Reading side-chain swaps in a nanobody designed against an ACT domain-containing protein

The target is an ACT domain-containing protein from Hyphomicrobiales: MTNLAQPFVLTLTCDDRAGIVAAVTSQLHVLDTNIVESNQYWDRATNCFFMRIAFTPSGETSADRIERGLAPVLGQFEMQGRLIDCRKVTS

The starting nanobody, numbered sequentially like the target, is: QVQLVESGGGLVQAGGSLRLSCTASGYTGGIKTMAWYRQAPGKERELVAAISDYGYTLYADSVKGRFTISRDNTKNTVSLQMDSLKPEDTAVYYCNAFSSGGPGSPFKHFWGQGTQVTVSS

Predicted structure:
Amino acid sequence: MTNLAQPFVLTLTCDDRAGIVAAVTSQLHVLDTNIVESNQYWDRATNCFFMRIAFTPSGETSADRIERGLAPVLGQFEMQGRLIDCRKVTS
Amino acid sequence: QVQLVESGGGLVQAGGSLRLSCTASGYTGGIKTMAWYRQAPGKERELVAAISDYGYTLYADSVKGRFTISRDNTKNTVSLQMDSLKPEDTAVYYCNAFSSGGPGSPFKHFWGQGTQVTVSS
């Protein structure tokens, strides 16, 4: 069985707080996604947290569905960011 | 720009009920999810309930079975019915609207000013 699905890429930034990574990854799991890459960085000069996650859906999942499902976590941590649907840009 | 106005907060005895309401105005066409958050003194803001434009709901475990979120998409109004209130529910409640312009567009959150809910024992 091969996984050829193109990923979604989520980029997020906010002030650094405990629990961000756990909350985001748990919600992605609830949305039936498979994380393929996860990078987290913090800028000590600004106390800014940055996170980039590439993931694939387990089924037919739209960017709209993922954004709606992530919205509560994004609000909890006052996150800025965007979701990129690589399936639409790679044909 | 989206503006959110909350109403319905106040003082109530434990076991009582309150209904919060929040109406969005301005450019509201991109709102996907509306939600209520709360913040008690000395605590972090926490999600209470959220509802999507398709009617999908999420609730914090602490309020399941007691609180009900509902939404009127034509009026861009979200309501939170709070029953069986406990002193632990005392907090400032904030309305939130989440919008997105689609893939590649920045996420946007809009916040109300907050309404105080106080539950006396």
């Amino acid at each position: 069985m091969t996984n050829l699905a193109q990923p979604f890429v989520l980029t997020l930034t906010c002030d650094d707080r405990a629990g961000i990574v756990a909350a985001v990854t748990s919600q992605l799991h609830v949305l039936d996604t498979n994380i393929v890459e996860s990078n987290q960085y913090w800028d000590r000069a600004t106390n800014c947290f940055f996170m980039r996650i590439a993931f694939t859906p387990s089924g037919e999942t739209s960017a709209d569905r993922i954004e709606r499902g992530l919205a509560p976590v994004l609000g909890q941590f006052e996150m800025q960011g965007r979701l990129i649907d690589c399936r639409k840009v790679t044909s | 720009q989206v503006q959110l106005v909350e109403s319905g907060g106040g003082l109530v005895q434990a076991g009582g009920s309150l209904r919060l309401s929040c109406t969005a105005s301005g450019y509201t066409g991109g709102i996907k999810t509306m939600a209520w958050y709360r913040q008690a003194p000395g605590k972090e803001r926490e999600l209470v309930a959220a509802i999507s434009d398709y009617g999908y709901t999420l609730y914090a475990d602490s309020v399941k079975g007691r609180f009900t979120i509902s939404r009127d998409n034509t009026k861009n109004t979200v309501s939170l019915q709070m029953d069986s209130l406990k002193p632990e529910d005392t907090a400032v409640y904030y309305c939130n609207a989440f919008s997105s312009g689609g893939p590649g567009s920045p996420f946007k959150h809009f916040w109300g000013q907050g309404t105080q809910v106080t539950v006396s024992s």

Every structure here, and every rise, fall or lack of change in binding, is a computational estimate, not a measurement.

What happens when the binder's Pro106, in CDR3, is swapped to Gln? The mutant is predicted to bind more tightly and becomes the parent for the next swap. Proline rests against the target's Arg82, whereas glutamine only grazes the strand from Gln80 to Arg82. Binder Arg45 also gains a hydrogen bond to the backbone of target Gly75. Removing the rigid proline ring may let the loop settle more comfortably.

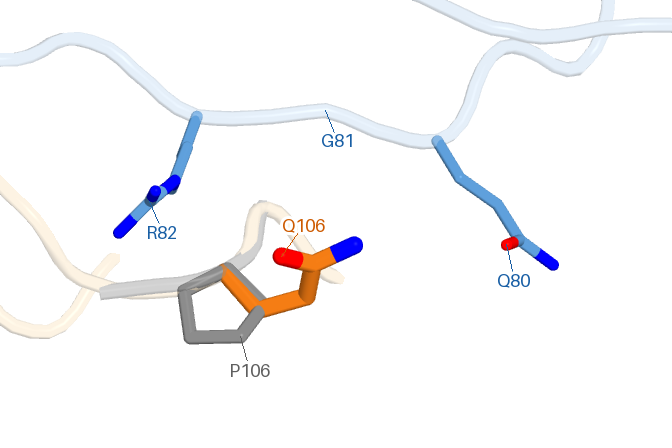
Pro106 to Gln beside target Gln80, Gly81 and Arg82, with the old side chain gray, the new one orange and the target's residues blue. Throughout, dashed lines are the polar contacts of just the one model drawn; the discussion ignores those that don't recur across predictions.

How does the binder take Thr33 to Arg in CDR1? Computed binding goes down sharply, and the parent is kept. Threonine lies against Ala71 on a target helix, while the mutant cannot be placed reliably. A long, positive side chain probably fits poorly so close to the helix and its Arg68.

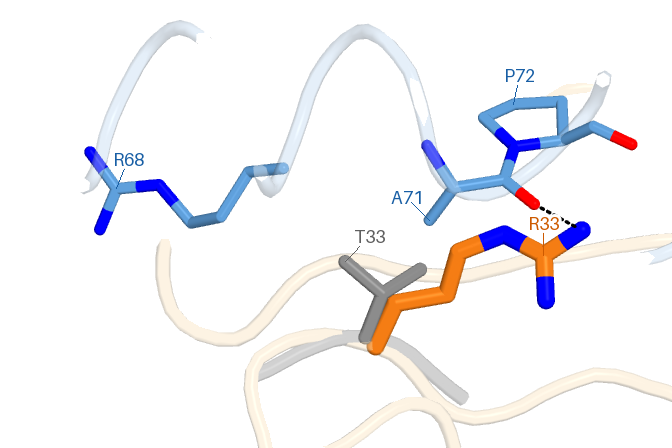
Thr33 to Arg, with target Arg68, Ala71 and Pro72.

What about two CDR3 swaps together, Ser100 to Lys and His109 to Glu? The pair is computed to be highly unfavorable and is dropped. In the parent, Ser100 hydrogen-bonds to target Glu67, and His109 leans on target Leu74 and Gly75. Lysine might seem a natural partner for Glu67, but no dependable complex emerges, and neither swap can be blamed alone.

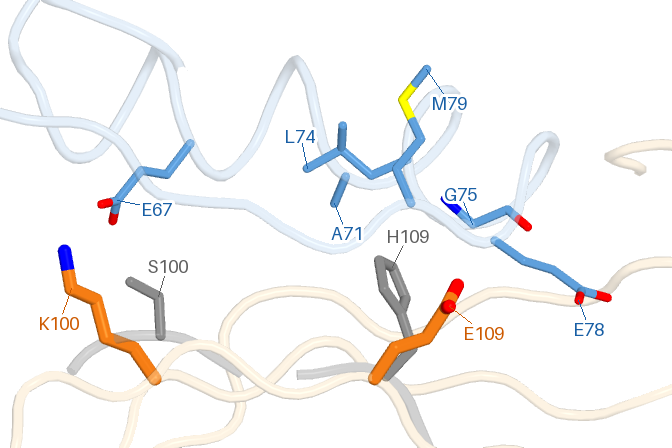
Ser100 to Lys and His109 to Glu, laid onto the parent's pose, with target Glu67, Leu74, Gly75 and Glu78.

Does Ser52 to Asp, in CDR2, make a difference? Computed binding goes up, and this mutant is the new parent. Both side chains touch the target's Arg68, and binder Phe107 picks up a contact with target Leu12. Asp52 forms no salt bridge of its own, but a negative charge beside the arginine plausibly helps.

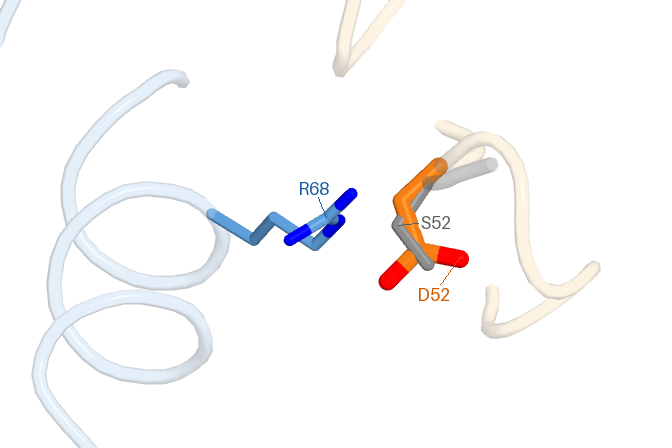
Ser52 to Asp, next to target Arg68.

What if the binder's Ser100 becomes Thr? Predicted binding is essentially unchanged, so serine stays. Threonine preserves the hydrogen bond to target Glu67 and adds some close contact with it, while binder Lys32 loses a salt bridge to target Asp64. The shared hydroxyl likely makes the two residues interchangeable here.

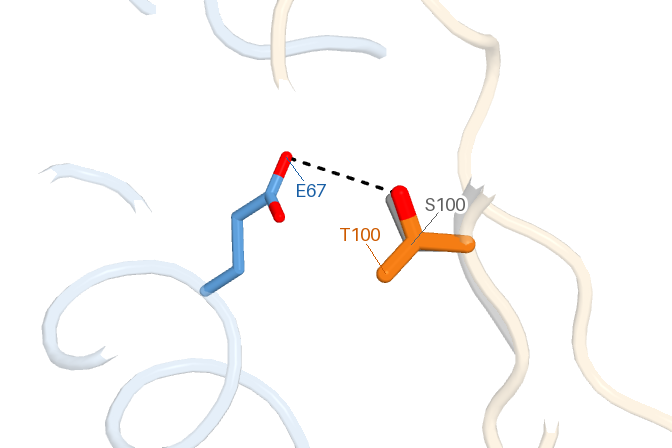
Ser100 to Thr, next to target Glu67.

How does Gly104 to Asp in CDR3 fare? This mutant is predicted to bind more weakly and is set aside. Glycine makes a backbone-to-backbone hydrogen bond with Leu83 on the target strand, but aspartate loses it and merely brushes target Arg82. Binder Pro103 also leaves target Asp85. A new salt bridge from binder Lys32 to target Glu67 apparently does not compensate.

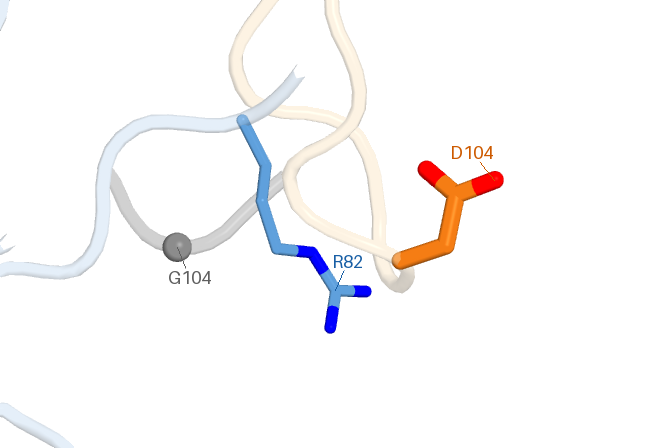
Gly104 to Asp near target Arg82, with the old binder laid onto the new pose.

What does a hydroxyl do when the binder's Phe98, in CDR3, becomes Tyr? The swap is computed to be unfavorable, and the parent stands. Phenylalanine touches Glu67, Ala71 and Leu74 of the target. Tyrosine loses Leu74, and binder Phe107 loses contact with Glu67. The larger, more polar ring may sit awkwardly on this partly nonpolar patch.

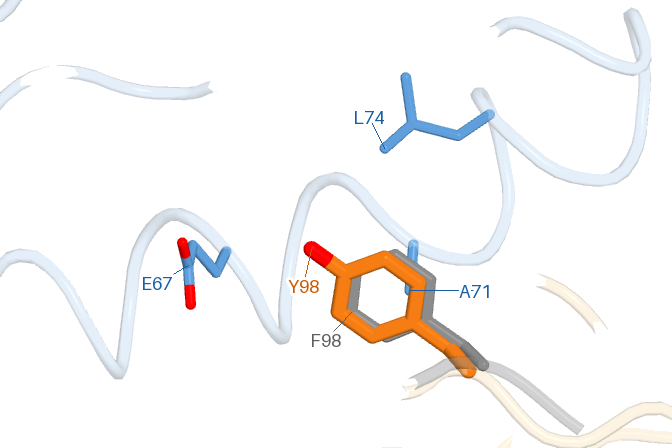
Phe98 to Tyr, with target Glu67, Ala71 and Leu74.

What follows from pairing Pro103 to Asp with Gly104 to Ile in CDR3? Computed binding falls steeply, and neither swap is kept. The parent's Pro103 meets target Asp85 and its Gly104 bonds to target Leu83, but neither replacement holds a lasting contact. Charge repulsion from Asp85 could contribute, as could a branched side chain in place of flexible glycine.

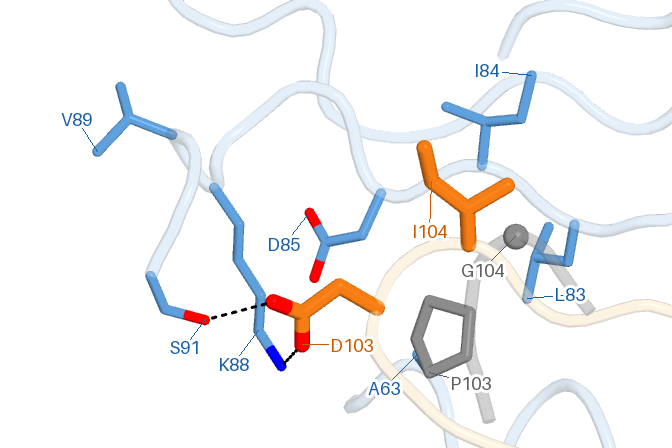
Pro103 to Asp and Gly104 to Ile, with target Ala63, Leu83, Ile84 and Asp85.

And Lys32 to Ile in CDR1, combined with Gln106 to Glu in CDR3? The mutant is predicted to bind more tightly, and both swaps pass into the parent. Lysine forms a salt bridge with target Asp64 but sits near the like charge of target Arg68; isoleucine lies uncharged against Glu67 and Arg68. Glu106 turns a glancing contact with target Arg82 into a salt bridge. Binder Arg45 and His109 also gain hydrogen bonds involving backbone, with target Gln76 and Met79 respectively. Both swaps make chemical sense, but their shares of the gain are unknown.

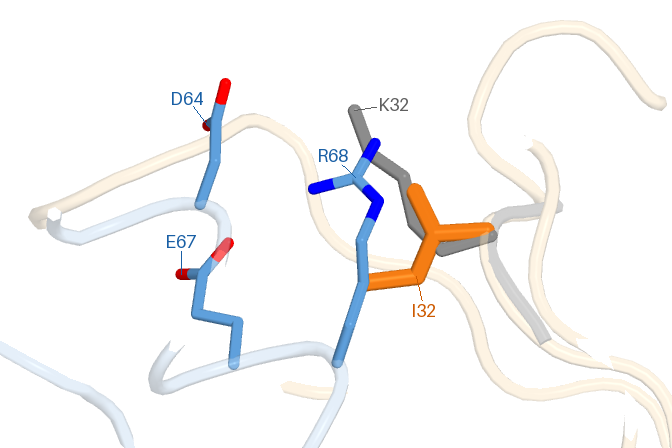
Lys32 to Ile, with target Asp64, Glu67 and Arg68.

What happens with the binder's Gly104 changed to Asn? Computed binding goes down, so glycine remains. Asparagine keeps the backbone hydrogen bonds to target Arg82 and Leu83, touches Ile84 and bonds to the backbone of Asp85, although binder Arg45 loses its bond to target Gln76. The local contacts do not explain the decline. Perhaps the loop needs a backbone shape that glycine adopts most easily.

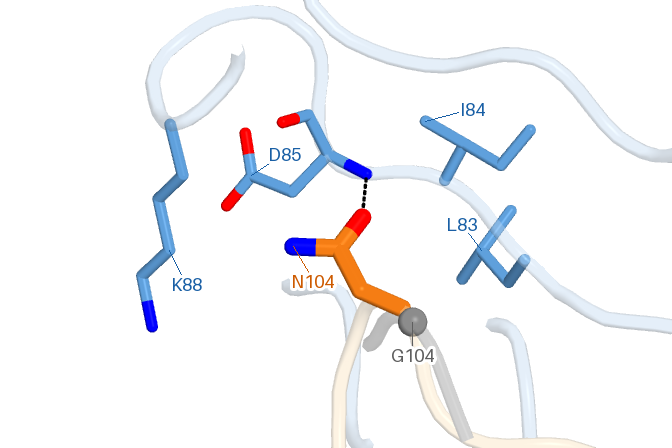
Gly104 to Asn, with target Leu83, Ile84, Asp85 and Lys88.

How does a larger ring do, with Phe107 to Trp in CDR3? The swap is computed to be about neutral and is not carried forward. Both rings nestle between helix and strands, among target Leu10, Glu67, Leu74, Gly81, Arg82 and Leu83, and both residues pair with the backbone of Gly81. Tryptophan adds a hydrogen bond to Glu67, while binder Pro103 slips off target Asp85. The pocket seems to accept either aromatic.

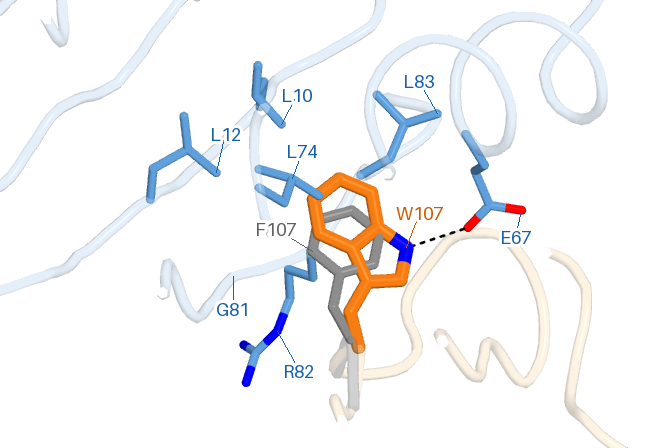
Phe107 to Trp, among target Leu10, Glu67, Leu74, Gly81, Arg82 and Leu83.

And if the binder's Phe107 becomes Ile? The mutant is predicted to bind far more weakly and is discarded. Where phenylalanine fills the leucine-lined pocket, isoleucine yields no trustworthy binding arrangement. Being hydrophobic is apparently not enough: the site probably needs the reach and flat face of a ring.

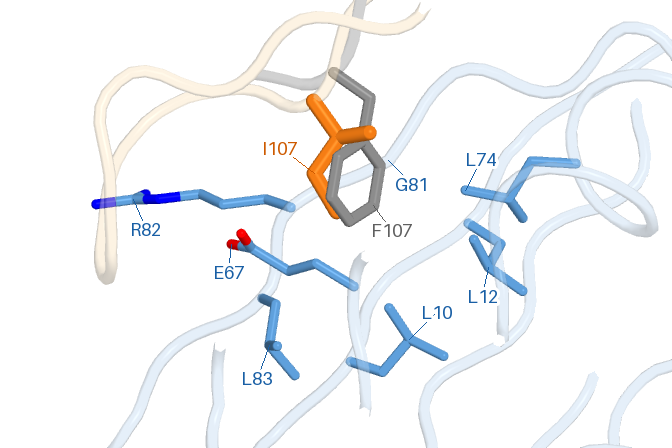
Phe107 to Ile, among target Leu10, Glu67, Leu74, Gly81, Arg82 and Leu83.

What do the binder swaps Phe98 to Tyr and Phe107 to Trp do together? They are computed to be strongly unfavorable, leaving the parent in place. Tyr98 adds target Glu67 to the contacts with Ala71 and Leu74, while Trp107 trades Glu67 for Leu12, and binder Pro103 loses target Asp85. Tryptophan alone is neutral and tyrosine is unfavorable in an earlier parent, so two enlarged rings may crowd each other around Leu74.

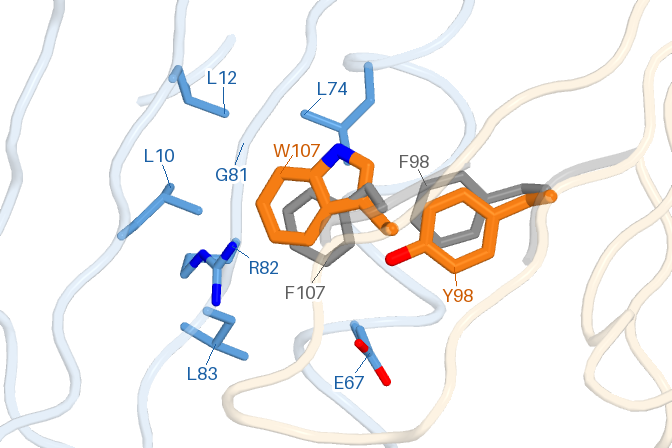
Phe98 to Tyr and Phe107 to Trp, with target Leu10, Leu12, Glu67, Leu74 and Leu83.

Does Ala50 to Ser, in CDR2, matter? Computed binding hardly moves, and alanine is retained. Either residue only skims the target's Pro72, so the added hydroxyl probably has little to work with.

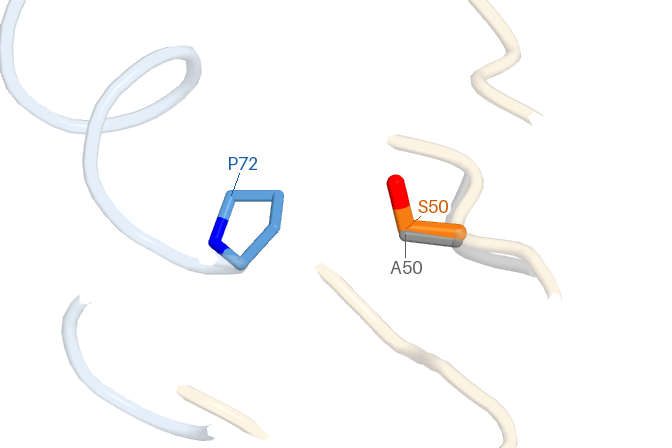
Ala50 to Ser, near target Pro72.

What comes of Gly104 to Asp together with His109 to Arg in CDR3? Predicted binding drops a long way, and the pair is abandoned. In the parent, Gly104 bonds to the target strand, while His109 touches target Leu74 and hydrogen-bonds to the backbone of Met79. The mutant has no reliable placement. Asp104 is unfavorable by itself in an earlier parent, so arginine's own effect is uncertain.

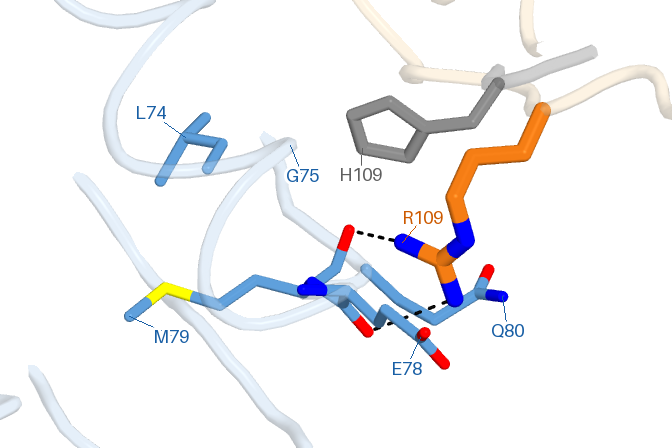
His109 to Arg, with target Leu74, Gly75, Glu78, Met79 and Gln80.

How does the binder respond to Ile32 to Tyr in CDR1? It is predicted to bind more weakly, and isoleucine stays. Tyrosine keeps the contacts with target Glu67 and Arg68 and adds a hydrogen bond to Asp64. Farther away, binder Arg45, Pro103 and His109 lose their links to target Gln76, Asp85 and Met79, respectively. The bulky ring may shift the whole binder, costing more than it gains.

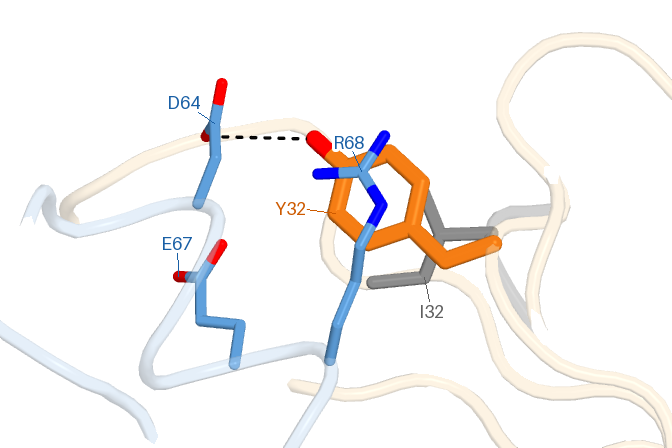
Ile32 to Tyr, with target Asp64, Glu67 and Arg68.

What if the binder's Ser100 is trimmed to Ala? Computed binding goes down, and the swap is not adopted. Alanine still touches target Glu67 but cannot hydrogen-bond to it. Binder Pro103 loses target Ala63 and Asp85, and binder Phe107 loses Glu67. Since threonine is tolerated, the hydroxyl is probably what steadies this part of CDR3.

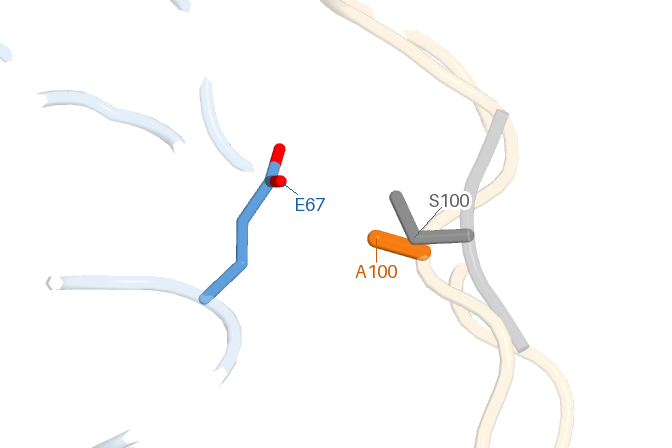
Ser100 to Ala, next to target Glu67.

What about the binder's Phe98 swapped to Ile? This is computed to be favorable, and the mutant becomes the parent. Isoleucine keeps target Ala71 but gives up Leu74. Binder Tyr37 gains a hydrogen bond to the backbone of target Gln76, and His109 reaches target Glu78. Meanwhile binder Phe107 loses target Leu10 and Leu83, and Trp111 loses target Gly75. These mixed changes leave the cause open, but a smaller nonpolar residue may ease crowding, which would also fit the result with tyrosine.

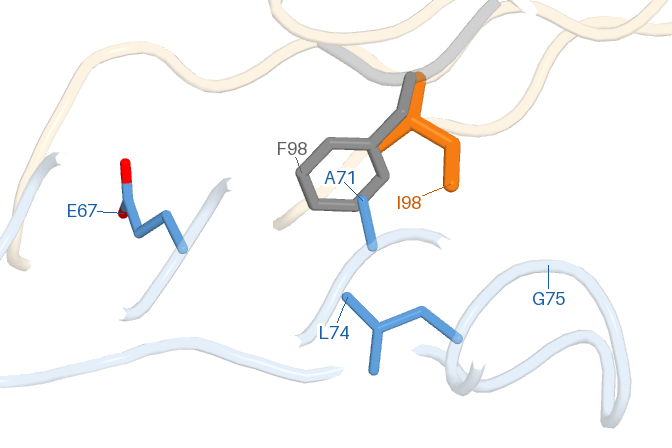
Phe98 to Ile, with target Glu67, Ala71, Leu74 and Gly75.

This mutant is the best design overall, carrying Ile32, Asp52, Ile98 and Glu106. It is predicted to bind far more tightly than the starting nanobody, though confidence in its modelled interface is only moderate.

Its sequence is: QVQLVESGGGLVQAGGSLRLSCTASGYTGGIITMAWYRQAPGKERELVAAIDDYGYTLYADSVKGRFTISRDNTKNTVSLQMDSLKPEDTAVYYCNAISSGGPGSEFKHFWGQGTQVTVSS

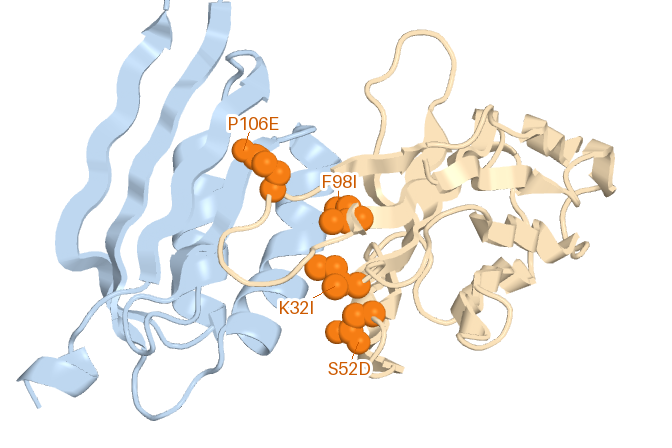
The whole final complex, with the target pale blue, the binder pale orange and the side chains that differ from the start as orange spheres.

What, then, does this target want from a binder? The predictions favor an aromatic ring at binder position 107, between the target's helix and strand, glycine at 104 beside the backbone of target Leu83, and a small hydroxyl side chain at 100 for target Glu67. They favor compact residues facing target Ala71, namely Ile98 and Thr33. Acidic side chains appear to suit the target's arginines, with Asp52 joining Asp53 at Arg68 and Glu106 pairing with Arg82, although Glu106 is only tested alongside Ile32. The binder's Tyr37, Glu44 and Arg45, never swapped, extend the modelled interface to target Gln76, Arg17 and Glu78, respectively.

The predictions argue against arginine at binder position 33, tyrosine at 32 or 98, alanine at 100, isoleucine at 107 and every replacement tried at 104. Charged residues at 109 appear only in unfavorable pairs, so histidine is the safer choice there. An extra hydrogen bond or contact is not enough by itself to raise computed binding.